Student: The target is a cupin domain-containing protein from Pseudomonadota: MRVLIQAVVLMALSTYAYAADTKIERMSHKVMESFSSDKLNWQDEPILPKGAKSVLLIGDPSKPGVFIVRLKFPANYQIPAHTHPYTEVITVLKGKLGNGMGQKLDASKGEILGAGDSFVLPDQHSHYVWTTDEETIV

The starting binder is this nanobody: QVQLVESGGGLVQSGDSLRLSCTASGRDFSDFAMGWYRQAPGKRRELVADIGRYLWINYADSVKGRFTISRDNTKDTVYLQMNSLKPEDTAVYYCNAKDQQTGEDYWGKGTQVTVSS

Where do they meet?

Tutor: Mostly at the nanobody's CDR2 loop, numbering sequentially along each chain. Its Tyr54 lies against target Leu56, Pro61, Phe67 and Val69, and its Trp56 against target Leu48 and Leu71. CDR3 covers target Pro46. Every structure and binding outcome here is computed, not measured. Each round mutates the best nanobody so far, the template.

Student: What comes of alanine 33 to aspartate, isoleucine 57 to histidine, asparagine 58 to histidine and aspartate 99 to leucine?

Tutor: Predicted binding is reduced, and no reliable pose emerges. The template's Ala33 grazes target Ile47, and its Ile57 makes a backbone hydrogen bond with target Thr83. A charge beside nonpolar Ile47 may be costly, but the four effects are inseparable.

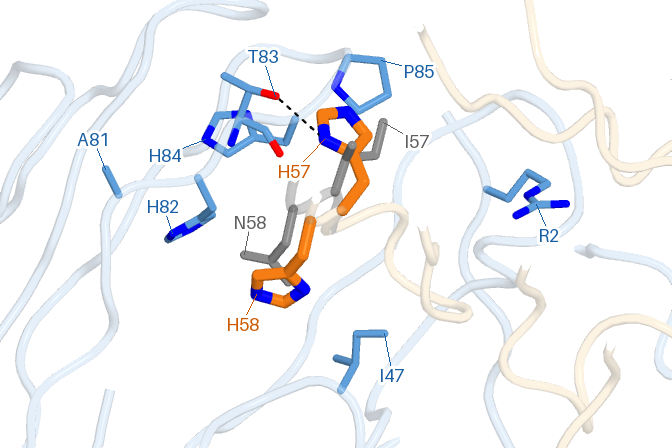
Isoleucine 57 to histidine and asparagine 58 to histidine, old side chains gray and new orange, with target His82 and Thr83 in blue. Dashes in these pictures mark polar contacts in a single prediction; the text follows the consensus of the predictions, so the two can differ.

Student: And alanine 33 to glycine, aspartate 50 to glutamate, isoleucine 51 to phenylalanine and asparagine 58 to glutamate?

Tutor: This underperforms in silico. All four original residues border target Ile47, so the fit there may suffer, though no dependable pose confirms it.

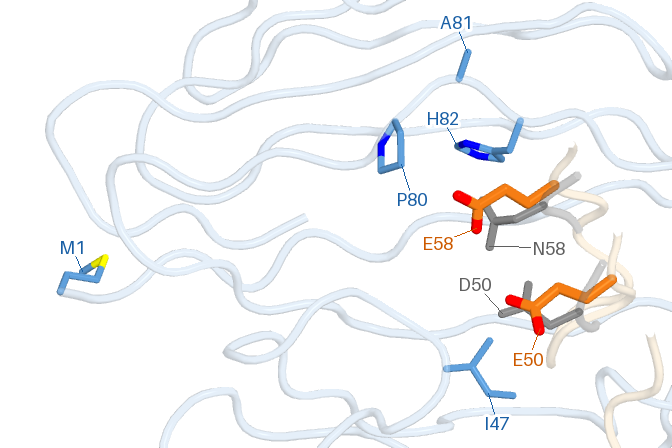
Asparagine 58 to glutamate and aspartate 50 to glutamate, with target Ile47 and His82.

Student: What about serine 30 to leucine, isoleucine 57 to methionine, lysine 98 to arginine and glutamine 100 to tyrosine?

Tutor: A predicted gain, and this becomes the template. Leu30 reaches target Arg26 and Ser62, where serine has no steady partner. Arg98 and Tyr100 keep contact with target Pro46, and the tyrosine also hydrogen-bonds to target Glu45. The additions seem to outweigh losing the backbone bond at binder position 57 and binder Arg53's salt bridge to Glu45, but no single mutation can take the credit.

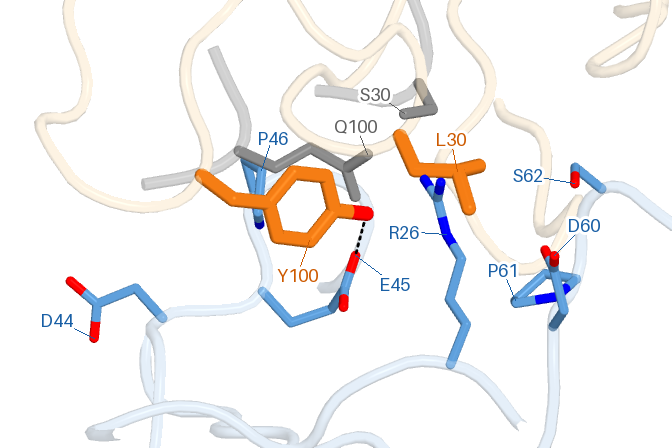
Glutamine 100 to tyrosine and serine 30 to leucine, with target Arg26, Glu45, Pro46 and Ser62.

Student: Glutamine 101 to tyrosine?

Tutor: Predicted binding is essentially unchanged, so the template stays. Glutamine only brushes the target, while tyrosine meets target Thr22 and Lys23 and hydrogen-bonds to the Ile24 backbone. Binder Arg27 also nears the positive Lys23, perhaps offsetting that.

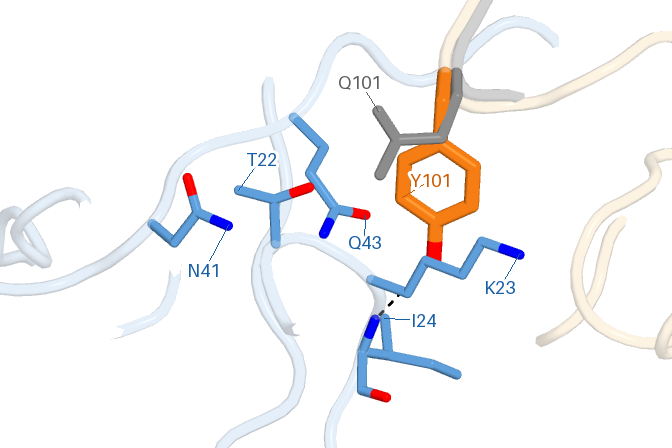
Glutamine 101 to tyrosine, with target Thr22, Lys23 and Ile24.

Student: Leucine 30 to tyrosine, tyrosine 100 to leucine and glutamine 101 to aspartate?

Tutor: A large predicted loss, without a trustworthy pose. Leucine cannot supply Tyr100's hydrogen bond to target Glu45, which is one possible cause.

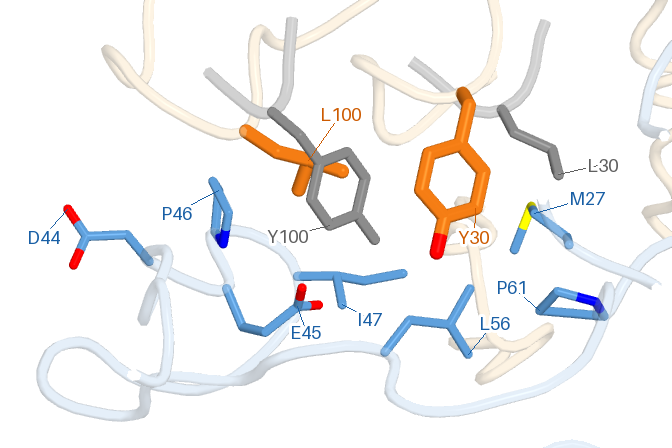
Tyrosine 100 to leucine and leucine 30 to tyrosine, with target Glu45, Pro46 and Pro61.

Student: How does glycine 52 to valine fare?

Tutor: Predicted binding is sharply reduced. The glycine just reaches target Ile47, and the variant cannot be placed with confidence. Valine branches close to the backbone and may crowd or distort the loop.

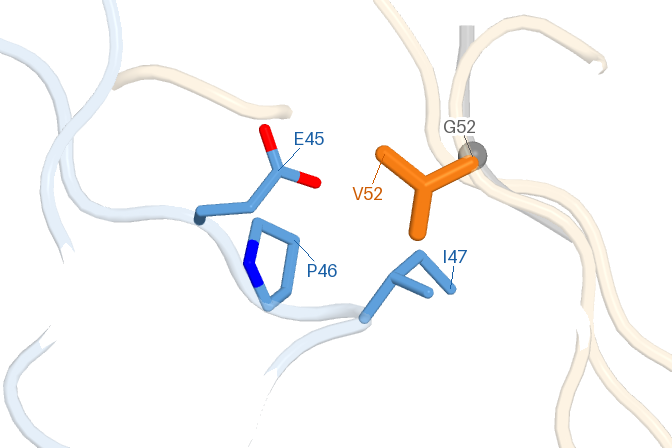
Glycine 52 to valine, laid onto the template's pose, with target Glu45, Pro46 and Ile47.

Student: Leucine 30 to tyrosine, tyrosine 100 to glutamate and glutamine 101 to tyrosine?

Tutor: It underperforms badly in silico, with no settled pose. Tyr101 alone is neutral, so suspicion falls on the others. Glu100 would replace a ring resting on target Glu45 with a repelling charge.

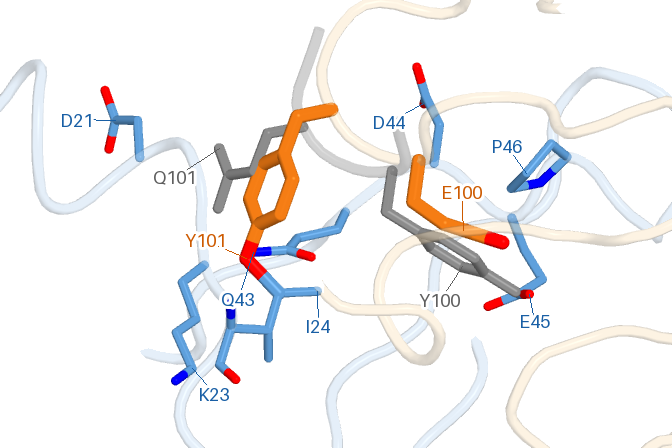
Tyrosine 100 to glutamate and glutamine 101 to tyrosine, with target Lys23, Glu45 and Pro46.

Student: Aspartate 28 to glutamate, leucine 30 to isoleucine, tyrosine 54 to histidine and tyrosine 100 to isoleucine?

Tutor: The predicted loss is large, and the pose uncertain. The template's Asp28 forms a salt bridge with target Arg26, and its Tyr54 covers a nonpolar patch that may suit the more polar histidine poorly. Any of the four could contribute.

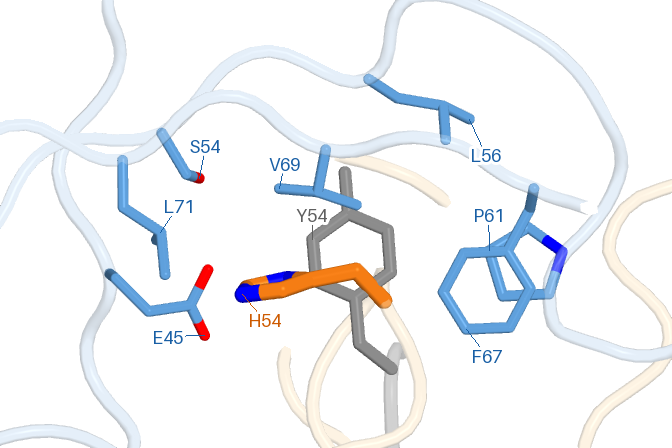
Tyrosine 54 to histidine, with target Leu56, Pro61, Phe67 and Val69.

Student: What about tryptophan 56 to leucine?

Tutor: Predicted binding is greatly reduced. Tryptophan touches target Glu45, Leu48, Leu71 and His84 and hydrogen-bonds to Tyr86; leucine yields no convincing pose. Being hydrophobic is apparently insufficient without the broad ring and its donor nitrogen.

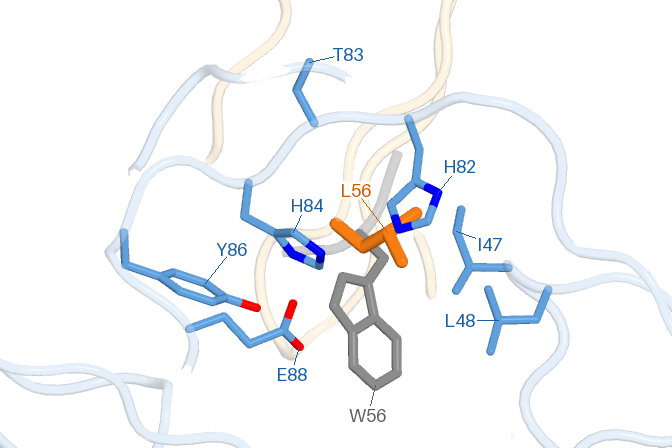
Tryptophan 56 to leucine, with target Leu48, His84 and Tyr86.

Student: Tyrosine 54 to tryptophan, leucine 55 to glycine, arginine 98 to lysine and glutamine 101 to serine?

Tutor: A heavy predicted loss, again lacking a reliable pose. Glycine removes the side chain that rests on target Pro85 and Tyr86, and Trp54 may overfill its patch, though neither is tested alone.

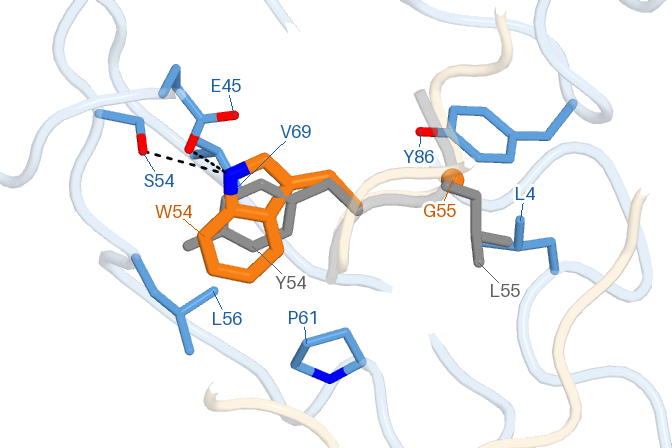
Tyrosine 54 to tryptophan and leucine 55 to glycine, with target Leu56, Val69 and Tyr86.

Student: And leucine 30 to glycine?

Tutor: This underperforms in silico. Leucine's contacts with target Arg26 and Ser62 vanish. Binder Arg53 regains its salt bridge and position 57 its backbone bond without making up the difference, suggesting that the leucine's packing matters.

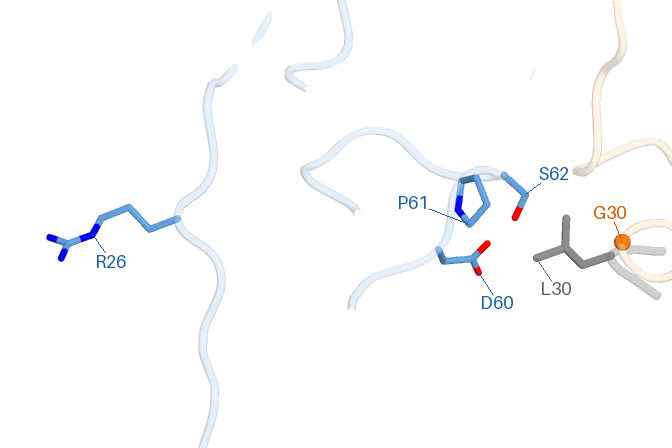
Leucine 30 to glycine, with target Arg26 and Ser62.

Student: Leucine 30 to proline, glycine 52 to asparagine, arginine 53 to leucine and tyrosine 100 to threonine?

Tutor: Predicted binding is reduced, and the pose shifts. Asn52 and Leu53 settle against target Ile47, and Thr100 hydrogen-bonds to the target's Pro46 backbone. However, Pro30 has no steady contact, and the bonds from Arg53 and Tyr100 to target Gln43 and Glu45 are gone, which plausibly costs more.

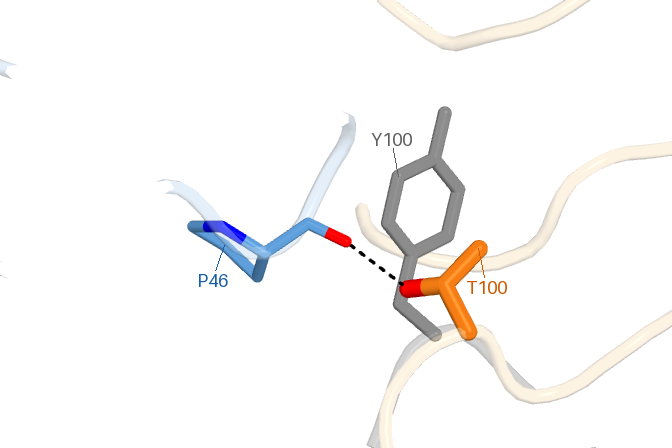
Tyrosine 100 to threonine, with target Pro46 and the old binder laid onto the new pose.

Student: Leucine 30 to tyrosine, phenylalanine 32 to isoleucine, alanine 33 to isoleucine and glutamine 101 to tyrosine?

Tutor: A large predicted loss, with no clear pose to explain it. Binder Ala33 already sits against target Ile47, so isoleucine may not fit. Binder Phe32 has no steady target contact but might support its own loop.

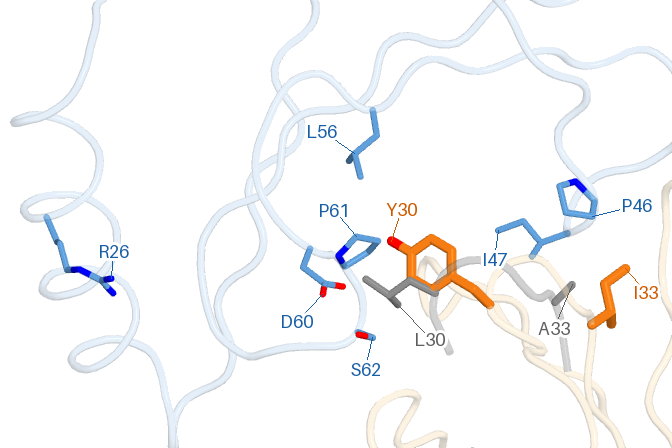
Leucine 30 to tyrosine and alanine 33 to isoleucine, with target Arg26, Ile47 and Ser62.

Student: What does leucine 30 to tryptophan do?

Tutor: It roughly ties in silico, so leucine stays. The ring trades target Arg26 and Ser62 for target Leu56 and Pro61, apparently an even exchange.

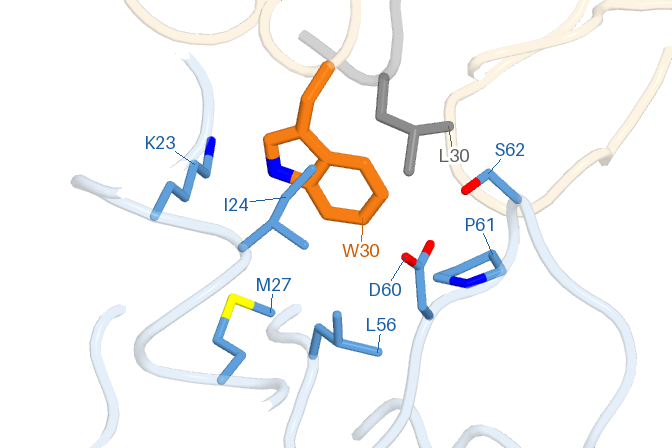
Leucine 30 to tryptophan, with target Leu56, Pro61 and Ser62.

Student: Asparagine 58 to phenylalanine?

Tutor: Predicted binding is improved, giving a new template. Asparagine hydrogen-bonds to the backbone of target Ile47, whereas phenylalanine nestles among target Ile47, Leu48, Ile79, Pro80 and His82. Covering that largely nonpolar surface seems worth more than one polar bond. Nearby, binder Trp56 gains contact with His82, and binder Met57 recovers the backbone bond to target Thr83.

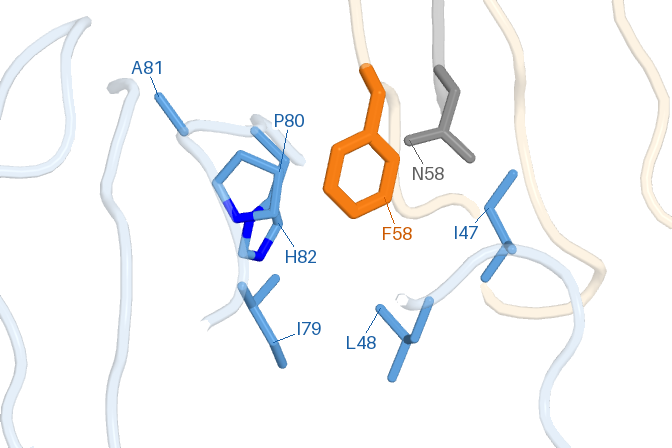
Asparagine 58 to phenylalanine, with target Ile47, Leu48, Ile79, Pro80 and His82.

Student: Glycine 52 to asparagine, methionine 57 to glutamine and glutamine 101 to tyrosine?

Tutor: This outperforms the template in silico and replaces it. Asn52 leans on target Ile47 and hydrogen-bonds to Glu45, which valine's side chain cannot do. Gln57 gives up methionine's packing but adds a hydrogen bond to target Thr83, keeping the backbone one. Tyr101 again reaches target Thr22, Lys23 and Ile24. The credit belongs to the set.

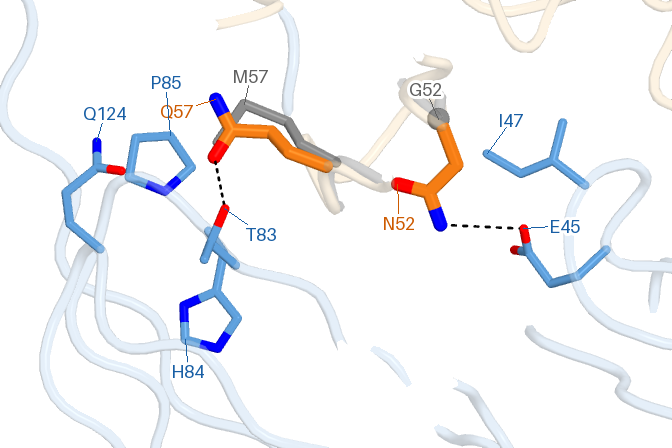
Methionine 57 to glutamine and glycine 52 to asparagine, with target Glu45, Ile47 and Thr83.

Student: How about tyrosine 54 to phenylalanine?

Tutor: Predicted binding is about unchanged, and tyrosine stays. Both rings cover the same nonpolar patch, and the backbone hydrogen bond to target Tyr86 survives, so the hydroxyl looks dispensable.

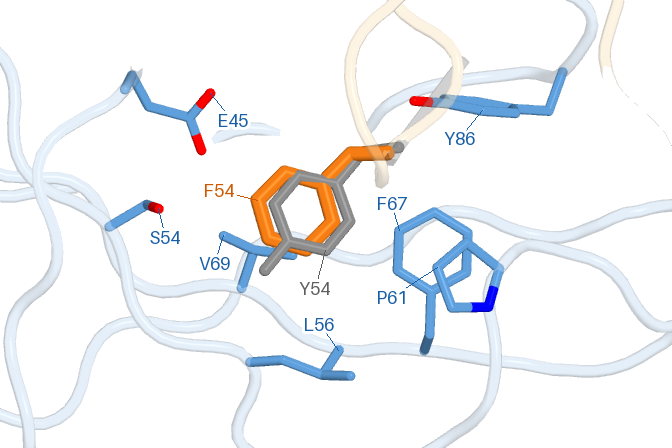
Tyrosine 54 to phenylalanine, with target Leu56, Phe67, Val69 and Tyr86.

Student: Leucine 30 to aspartate, arginine 53 to isoleucine and aspartate 99 to isoleucine?

Tutor: A large predicted loss, with a shifted pose. Asp30 bonds with target Ser62 and Lys63 but approaches the target's negative Asp60. Ile53 loses arginine's hold on target Ile24 and Gln43, Ile99 finds no steady partner, and binder Asp28 loses its salt bridge to target Arg26. The new bonds apparently cannot compensate.

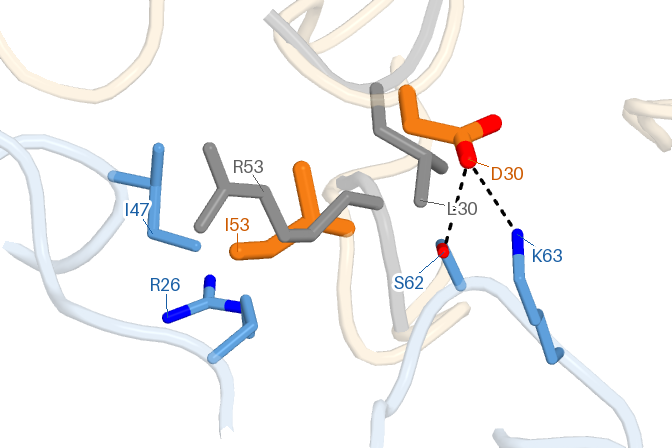
Leucine 30 to aspartate and arginine 53 to isoleucine, with target Arg26, Ser62 and Lys63 and the old binder laid onto the new pose.

Student: Which design comes out best?

Tutor: The template carrying Leu30, Asn52, Gln57, Phe58, Arg98, Tyr100 and Tyr101, which far outperforms the start in silico: QVQLVESGGGLVQSGDSLRLSCTASGRDFLDFAMGWYRQAPGKRRELVADINRYLWQFYADSVKGRFTISRDNTKDTVYLQMNSLKPEDTAVYYCNARDYYTGEDYWGKGTQVTVSS

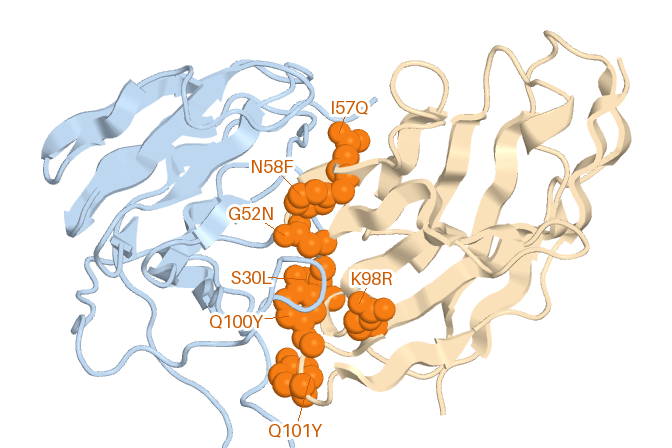
The final complex, target pale blue and binder pale orange, with side chains that differ from the start as orange spheres.

Student: So what does this target want from a binder?

Tutor: The predictions favor an aromatic CDR2 on its nonpolar patches: tyrosine or phenylalanine at binder position 54, tryptophan at 56 and phenylalanine at 58, supported by leucine or tryptophan at 30. Single mutations back those choices. Combined mutations also favor neutral hydrogen-bonding side chains: Asn52 and Tyr100 for target Glu45, and Gln57 for target Thr83.

They argue against glycine at binder position 30, valine at 52 and leucine at 56. Less certainly, they favor keeping the binder's Ala33 small, retaining its Arg53, Leu55 and Tyr100, and avoiding negative charges beside target Glu45 or Asp60.